# Minibinder mutations against FMN reductase (NADH) 2

The target was FMN reductase (NADH) 2 from Pseudomonadota, an enzyme that uses NADH to reduce flavin mononucleotide.

Target sequence: MAGAEIAAQAAFKTALRRFTSTICLITTEWEGARYGMAATAVQSVTADPPTLLVCINQSASISGPLKLTGKFAVNMLHLSHAPLVPLFSGKLKGEERFAHGEWIAAGGVPILADAQAAFVCSLNSAVTVGTHDVVLGEVIEARFIENIAPLLYEDGKLVRSAALIDAAA

Starting minibinder, 75 residues: KIKFIMRFKINSDNVTDEELEEISAEVRERVEQYQDLLELETPEQVEGFAAFLLEQLAADRGIEGEIDVDVEIEQ

Folding the sequences together gives this model.
Amino acid sequence: MAGAEIAAQAAFKTALRRFTSTICLITTEWEGARYGMAATAVQSVTADPPTLLVCINQSASISGPLKLTGKFAVNMLHLSHAPLVPLFSGKLKGEERFAHGEWIAAGGVPILADAQAAFVCSLNSAVTVGTHDVVLGEVIEARFIENIAPLLYEDGKLVRSAALIDAAA
Amino acid sequence: KIKFIMRFKINSDNVTDEELEEISAEVRERVEQYQDLLELETPEQVEGFAAFLLEQLAADRGIEGEIDVDVEIEQ
Repeated sequence: MAGAEIAAQAAFKTALRRFTSTICLITTEWEGARYGMAATAVQSVTADPPTLLVCINQSASISGPLKLTGKFAVNMLHLSHAPLVPLFSGKLKGEERFAHGEWIAAGGVPILADAQAAFVCSLNSAVTVGTHDVVLGEVIEARFIENIAPLLYEDGKLVRSAALIDAAA
Repeated sequence: KIKFIMRFKINSDNVTDEELEEISAEVRERVEQYQDLLELETPEQVEGFAAFLLEQLAADRGIEGEIDVDVEIEQ
């Protein structure tokens, strides 16, 4: 059991690294203060109604405010936004982080004006699983830019996407 | 070129010292690799990126627990 369990664990850990994820900033505003966190556990669930899923660590400073306001944004990052990731991933808090990047208000929450895509969400439900909440948000507004170059995470690296077939001749 | 000292902890019963050191080494390598791209100039920025990576790499390994990253400028 122990030997087989160790081998299965090692394979599982390596296999997980093969998932490629978009890097997003999850943002909200509560009582005049803005909150944000970098996240990779973001997924489209269904289009009717338009619904996104986000996993949020309950220890993150945004967790309480997000549930209290019932509103949040999902800001899918473009390659140009890579320097924002450090600002929204650690112990740094507060408004100084929002001095970086072009933030505007939509639906009562901050959104990144030039995000690859930005979704303003109304909180639908949240389910606690261990240390995290699985949060469902109904999308009430979506924006995007035409240039497609999302910032991705894969195998411990920041990566970019490439089309399998070049459209130019 | 600013150099940083990084210390990592994961508050977990299911991580060995060897696993933590493997993850820590990878995080240190990536921070150095991405320092210019991410414009990492302060301990707070380095801590933020290191924490991002540590969270991803710990999750990839099924390690549950609060992470902690302390960063200071090497002098």

The site on the target included a basic helix face (Lys13, Arg17), a largely nonpolar patch (Ile23, Ala38, Thr40), a helix and loop running from Ala82 to Leu92, and the stretch from Tyr153 to Leu158.

All structures and binding effects here were inferred by computation, not observed. Each mutant was built on, and compared with, the best design so far, called the template.

## 1. Arg61 to Phe

Binder loop residue Arg61 lay against target Lys13, hydrogen-bonding to it through the backbone, and sat near the like-charged target Arg17. The mutant's predicted affinity was higher than the starting design's, and it became the template.

Phe61 still touched Lys13. Binder Glu55 gained a hydrogen bond to target His132, while binder Val69 lost its backbone bond to target Lys91. Removing a positive charge beside a basic surface probably relieved repulsion.

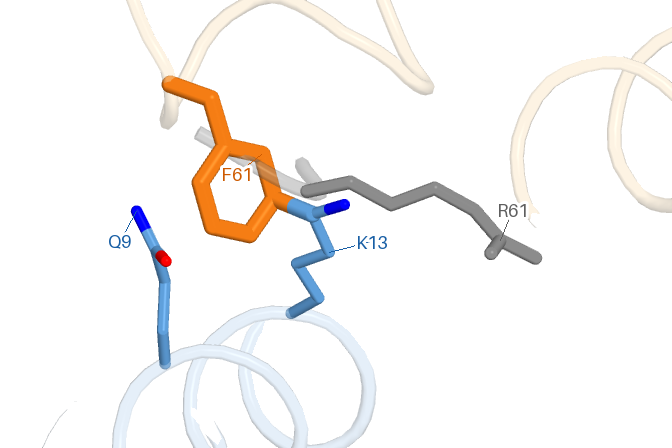
Arg61 to Phe near target Gln9 and Lys13, with the old binder laid onto the new pose, the old side chain gray, the new one orange and target residues blue. Only one of the repeated predictions is pictured each time, with dashes for its possible hydrogen bonds; some don't hold up in repeat predictions, and the text doesn't count them.

## 2. Glu47 to Gln

Glu47, in binder helix 2, rested on target Gly90 and Lys91 and hydrogen-bonded to the Lys91 backbone. Introducing Gln gave no real shift in predicted binding, so the template stayed.

Gln47 kept the bond and the contact with Lys91, although binder Glu55 lost its bond to target His132. A neutral amide apparently served as well as the acid.

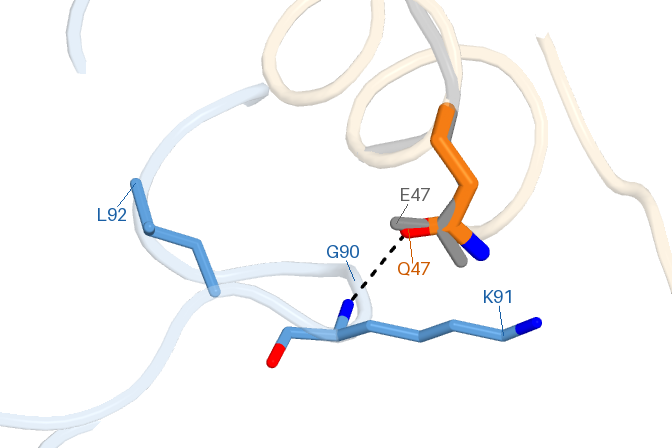
Glu47 to Gln beside target Gly90, Lys91 and Leu92.

## 3. Glu47 to Ser and Phe49 to Asp

In binder helix 2, Glu47 bonded to the target's Lys91 backbone, and Phe49 covered target Pro86 and Leu158. With both mutations applied, predicted binding was greatly reduced, and neither was kept.

The mutant could not be placed reliably on the target. A carboxylate facing nonpolar residues would be costly, and serine might not reach Lys91, but the two effects could not be separated.

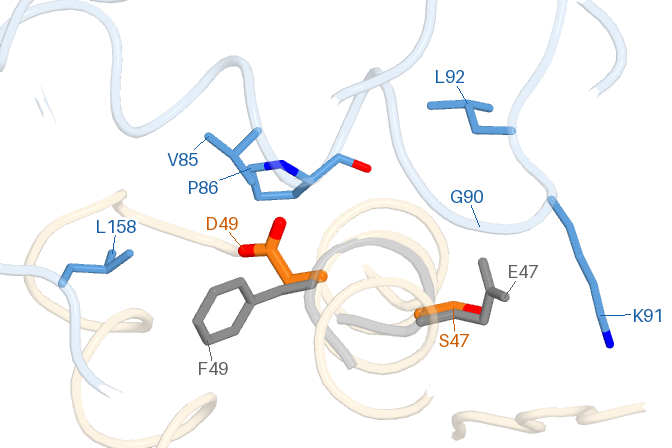
Glu47 to Ser and Phe49 to Asp laid onto the template's pose, with target Val85, Pro86, Gly90, Lys91, Leu92 and Leu158.

## 4. Ala59 to Tyr

Binder loop residue Ala59 had no consistent contact with the target. The Tyr mutant outperformed the template in modelled binding and replaced it.

Tyr59 lay against target Lys13, which also gained packing and a backbone hydrogen bond from binder Ala58 while losing binder Glu19 and Phe61 as partners. Binder Leu57 now touched target Arg17. The benefit may have come from the ring covering lysine's aliphatic stem, from the surrounding rearrangement, or both.

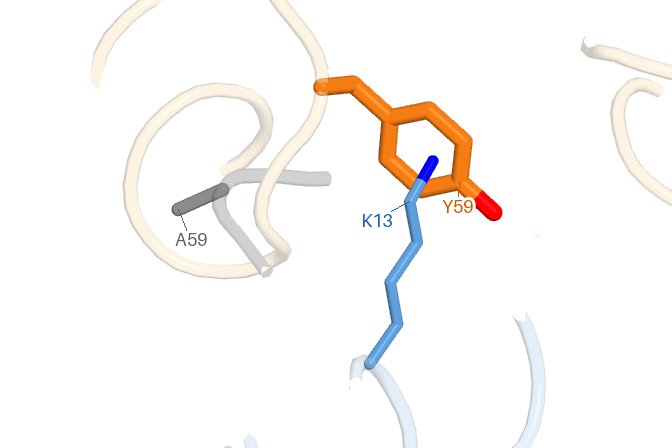
Ala59 to Tyr beside target Lys13, with the old binder laid onto the new pose.

## 5. Gln56 to Phe

Gln56, in binder helix 2, hydrogen-bonded to target Thr40 and touched both it and Tyr153. The computed effect of Phe was weaker target engagement, and it was dropped.

Phe56 touched the same pair without the hydrogen bond. Binder Phe52 reached target Ser89, but binder Gln45, Leu57 and Ala58 each lost an interaction. The rigid ring may have unsettled its neighbours.

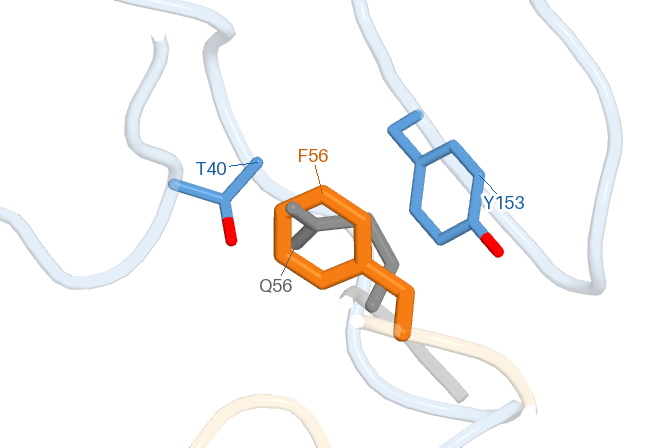
Gln56 to Phe with target Thr40 and Tyr153.

## 6. Glu44 to Met and Ala58 to Gly

Glu44, in binder helix 2, only grazed target Pro86, while loop residue Ala58 held target Lys13 through packing and a backbone hydrogen bond. Predicted affinity was higher for the double mutant, which became the template.

Met44 settled against target Lys91 and Leu92, and Gly58 hardly reached Lys13. Binder Phe61 gained contact with target Gly90, and binder Glu66 lost a salt bridge to Lys13. The methionine's nonpolar packing was a plausible cause, though neither mutation was tested alone.

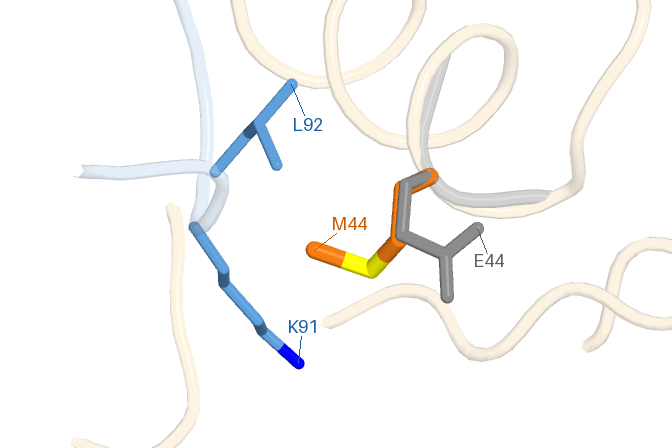
Glu44 to Met beside target Lys91 and Leu92.

## 7. Gln45 to Glu

Gln45, in binder helix 2, leaned on target Leu87. Putting Glu there left expected binding about the same, and the template was retained.

Glu45 made the same contact, which suggested that the added charge mattered little.

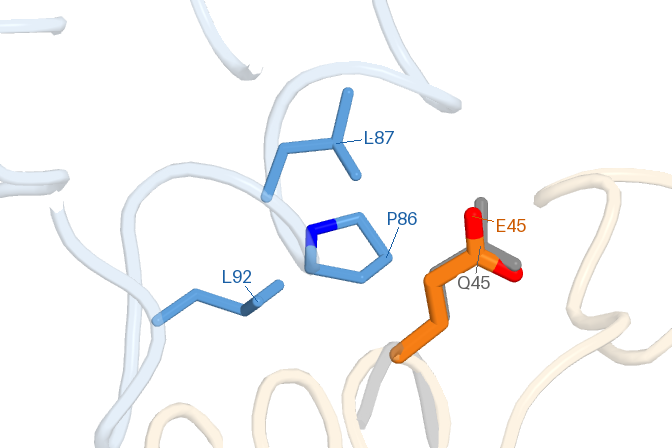
Gln45 to Glu near target Pro86, Leu87 and Leu92.

## 8. Leu57 to Tyr

Leu57, at the end of binder helix 2, touched target Arg17. With Tyr in place, predicted binding was maintained, and the template stood.

Tyr57 reached target Gly156 as well as Arg17. Binder Arg30, Phe52 and Leu53 added contacts, but Arg30 left target Lys157 and binder Phe49 left target Leu158. Gains and losses may have cancelled.

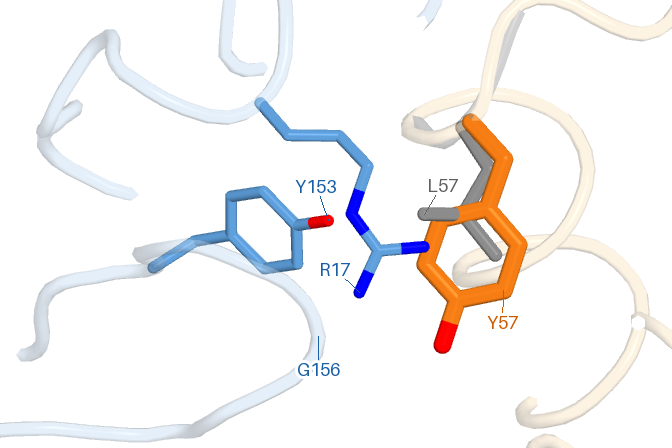
Leu57 to Tyr with target Arg17, Tyr153 and Gly156.

## 9. Phe61 to Tyr

Binder loop residue Phe61 by now lay on target Gly90 and Lys91. The Tyr mutant's modelled binding paralleled the template's, so Phe stayed.

Tyr61 kept both contacts, and binder Val69 regained its backbone bond to Lys91. The shared ring seemed to do the work, with little help from the hydroxyl.

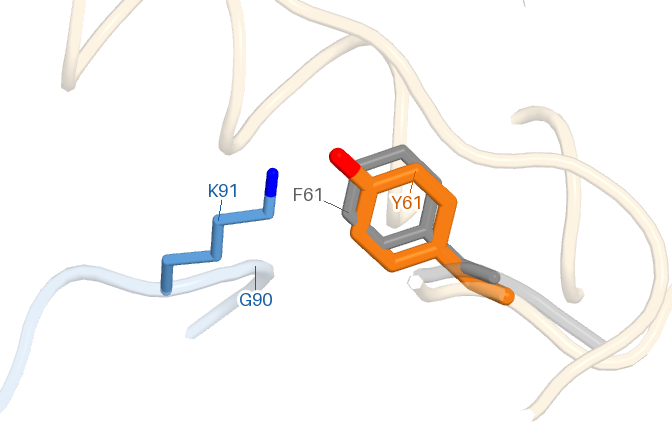
Phe61 to Tyr beside target Gly90 and Lys91.

## 10. Glu39 to Arg and Glu66 to Asp

Of these binder loop residues, Glu39 rested on target Pro83 and Glu66 just brushed target Lys13. Computed target engagement was comparable to the template's, and neither mutation was carried forward.

Arg39 still touched Pro83, Asp66 had no lasting contact, and binder Glu19 recovered its salt bridge to Lys13. Packing against proline probably needed only the side chain's stem, whatever its charge.

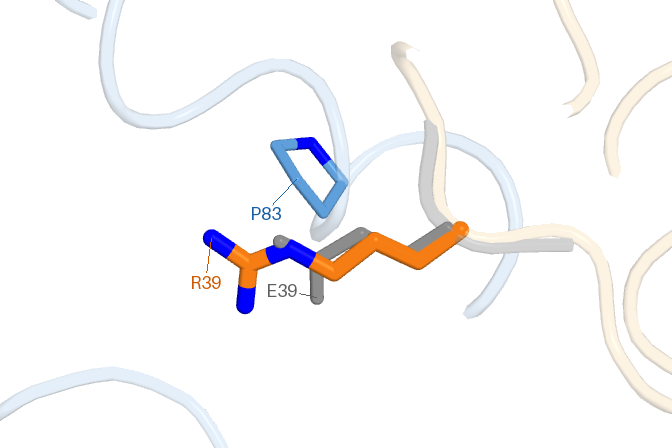
Glu39 to Arg beside target Pro83.

## 11. Glu26 to Tyr and Gly58 to Glu

Glu26, in binder helix 1, formed a salt bridge with target Arg17, while loop residue Gly58 scarcely met target Lys13. The mutant's predicted affinity was far lower than the template's, and it was discarded.

No dependable model of the complex emerged. Losing the salt bridge, crowding the loop, or both could have been responsible.

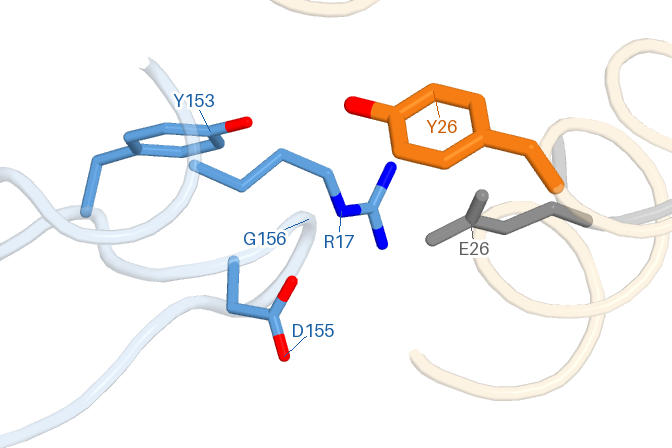
Glu26 to Tyr laid onto the template's pose, with target Arg17, Tyr153, Asp155 and Gly156.

## 12. Gln56 to Met

Binder Gln56 still hydrogen-bonded to target Thr40 and packed against it and Tyr153. Introducing Met produced no clear change in predicted binding, and Gln was kept.

Met56 touched both residues without the bond, while binder Tyr34 and Phe52 lost contact with target Lys157 and Thr40, respectively. The hydrogen bond thus looked dispensable, pointing to bulk or rigidity as the earlier problem with Phe.

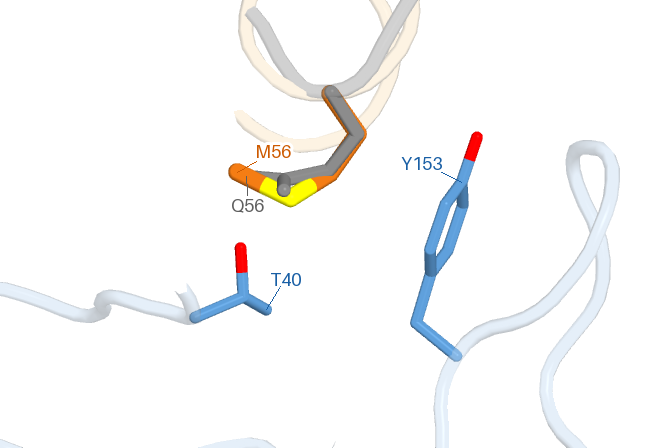
Gln56 to Met with target Thr40 and Tyr153.

## 13. Glu47 to Leu

Binder Glu47 lay along target Gly90 and Lys91, bonded to the latter's backbone. With Leu substituted, expected binding was reduced, and the template was unchanged.

Leu47 touched target Leu92 instead. Binder Met44, Phe49 and Phe61 each lost a packing contact, and new interactions from binder Asn14, Glu19 and the Phe61 backbone evidently did not compensate. Unlike Gln, Leu had no side-chain group to bond with the target loop, which probably loosened the fit.

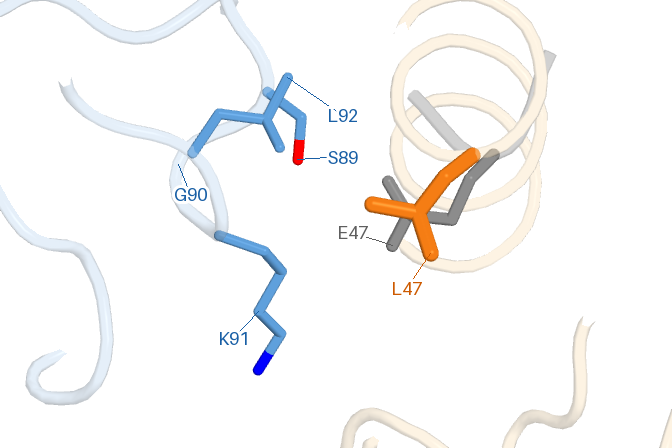
Glu47 to Leu near target Ser89, Gly90, Lys91 and Leu92.

## 14. Gly58 to Tyr

Gly58, just after binder helix 2, made only glancing contact with target Lys13. The Tyr mutant underperformed the template in modelled binding and was set aside.

Tyr58 packed against Lys13, and binder Phe52 and Val69 gained interactions, but binder Phe61 came away from target Lys91. The contacts did not clearly explain the result; a large residue may have strained the loop.

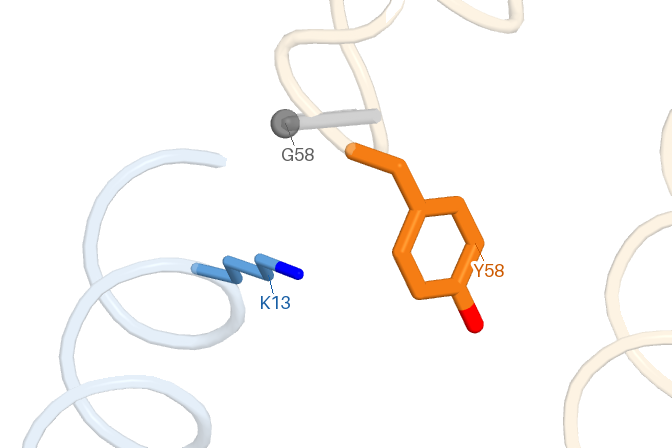
Gly58 to Tyr beside target Lys13.

## 15. Glu26 to Tyr

Binder Glu26, the salt-bridge partner of target Arg17, was now mutated alone. The computed effect was weaker target engagement than the template's, so Glu remained.

Tyr26 touched target Arg17 and Gly156 and hydrogen-bonded to target Asp155 and the backbones of Asp155 and Gly156. These bonds apparently could not replace the salt bridge and the packing lost by binder Arg30 and Phe49. The drop was smaller than in mutant 11, implying that Gly58 to Glu had added harm there.

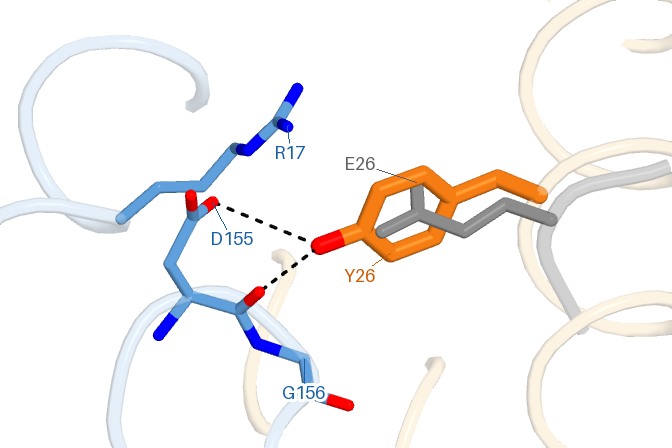
Glu26 to Tyr with target Arg17, Asp155 and Gly156.

## 16. Gln45 to Asn and Glu47 to Arg

In binder helix 2, Gln45 touched target Leu87 and Glu47 bonded to the target's Lys91 backbone. Predicted affinity was lower than the template's, and the pair was rejected.

Asn45 only skimmed target Pro86 and Leu87, Arg47 found no stable partner, and binder Met44, Phe49 and Phe61 lost contacts. Repulsion between Arg47 and Lys91 was plausible, though the shorter Asn may have contributed.

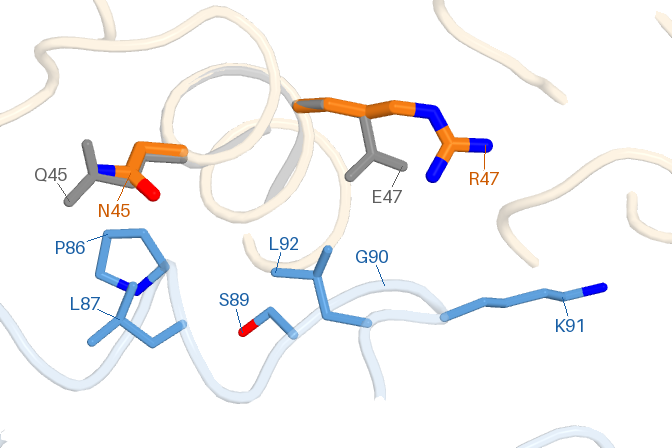
Gln45 to Asn and Glu47 to Arg with target Pro86, Leu87 and Ser89 through Leu92.

## 17. Glu47 to Met

Binder Glu47 combined packing on target Gly90 and Lys91 with its hydrogen bond to that loop. Introducing Met brought a decline in predicted binding, and it was not adopted.

Met47 made no persistent contact. Target Lys91 lost binder Met44 and its salt bridge with binder Asp68, and binder Phe49 left target Leu158. As with Leu, the missing polar tip was the likely cause.

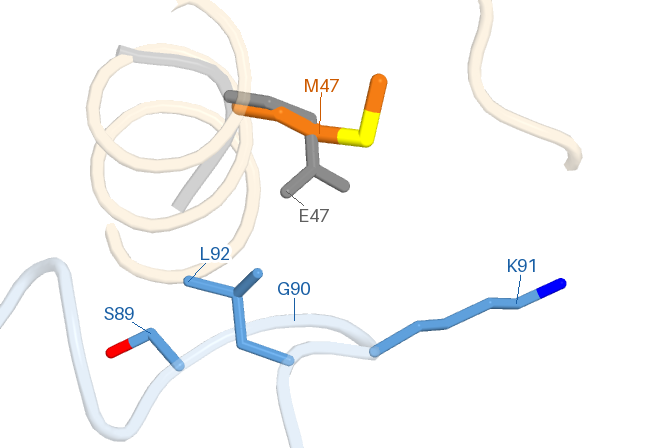
Glu47 to Met near target Ser89, Gly90, Lys91 and Leu92.

## 18. Leu57 to Ala

Binder Leu57 rested against target Arg17. With Ala there, modelled binding was maintained, and the template stayed.

Ala57 only brushed target Lys13, Arg17 and Tyr153. Binder Phe52 gained contact with Tyr153, and binder Tyr34 lost target Lys157. Since Ala, Leu and Tyr performed alike, this side chain seemed to contribute little.

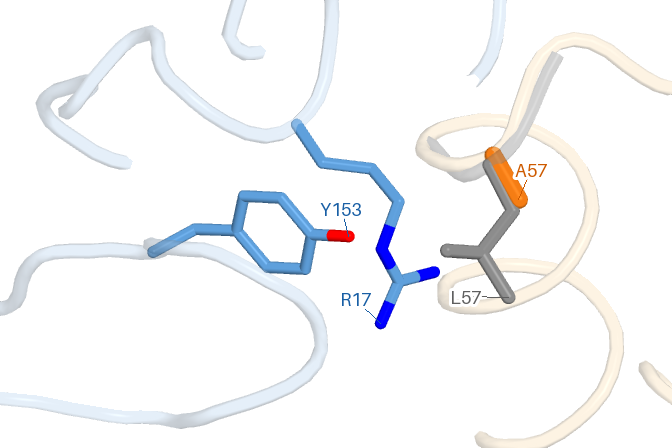
Leu57 to Ala with target Arg17 and Tyr153.

## The final design

The best design was mutant 6, which carried Glu44 to Met, Ala58 to Gly, Ala59 to Tyr and Arg61 to Phe. Its predicted binding was far better than the starting design's, and its interface was modelled with confidence.

Final sequence: KIKFIMRFKINSDNVTDEELEEISAEVRERVEQYQDLLELETPMQVEGFAAFLLEQLGYDFGIEGEIDVDVEIEQ

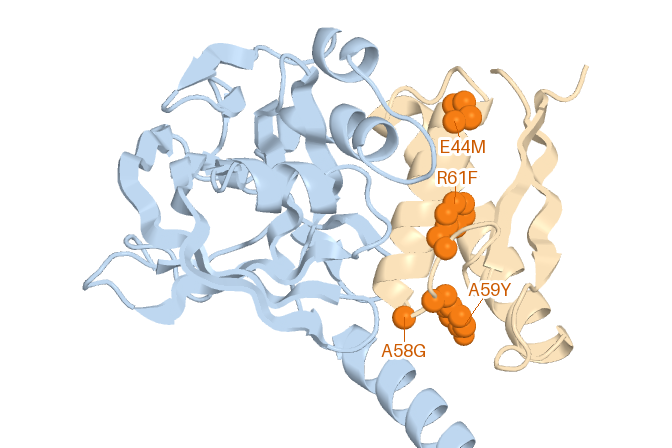
The final complex, with the target pale blue, the binder pale orange and side chains that differ from the start as orange spheres.

## What this target wanted from a binder

The favored models had a nonpolar centre. Binder Leu38, Leu40 and Phe49 gathered around target Pro86, binder Tyr34, Leu38 and Phe49 met target Leu158, and binder Phe52 covered target Ile23, Ala38, Thr40 and Val85. Of these positions, only Phe49 was mutated, and never alone.

Around that centre, the predictions favored Glu at binder position 26 for target Arg17, and Glu or Gln at 47 for the backbone of target Lys91, whose charge paired with binder Asp68. They also favored packing against the target's lysines: Tyr at 59 on Lys13, and Phe or Tyr at 61 on Lys91, joined by Met at 44, which was introduced together with Gly at 58. Position 56 suited a flexible Gln or Met, while 39, 45, 57 and 66 tolerated some variation.

The predictions disfavored Arg at binder position 61, Leu or Met at 47, Phe at 56, and Tyr at 26 or 58, even where contacts were added. Arg at 47, Asp at 49 and Glu at 58 also looked best avoided, on evidence from double mutants only.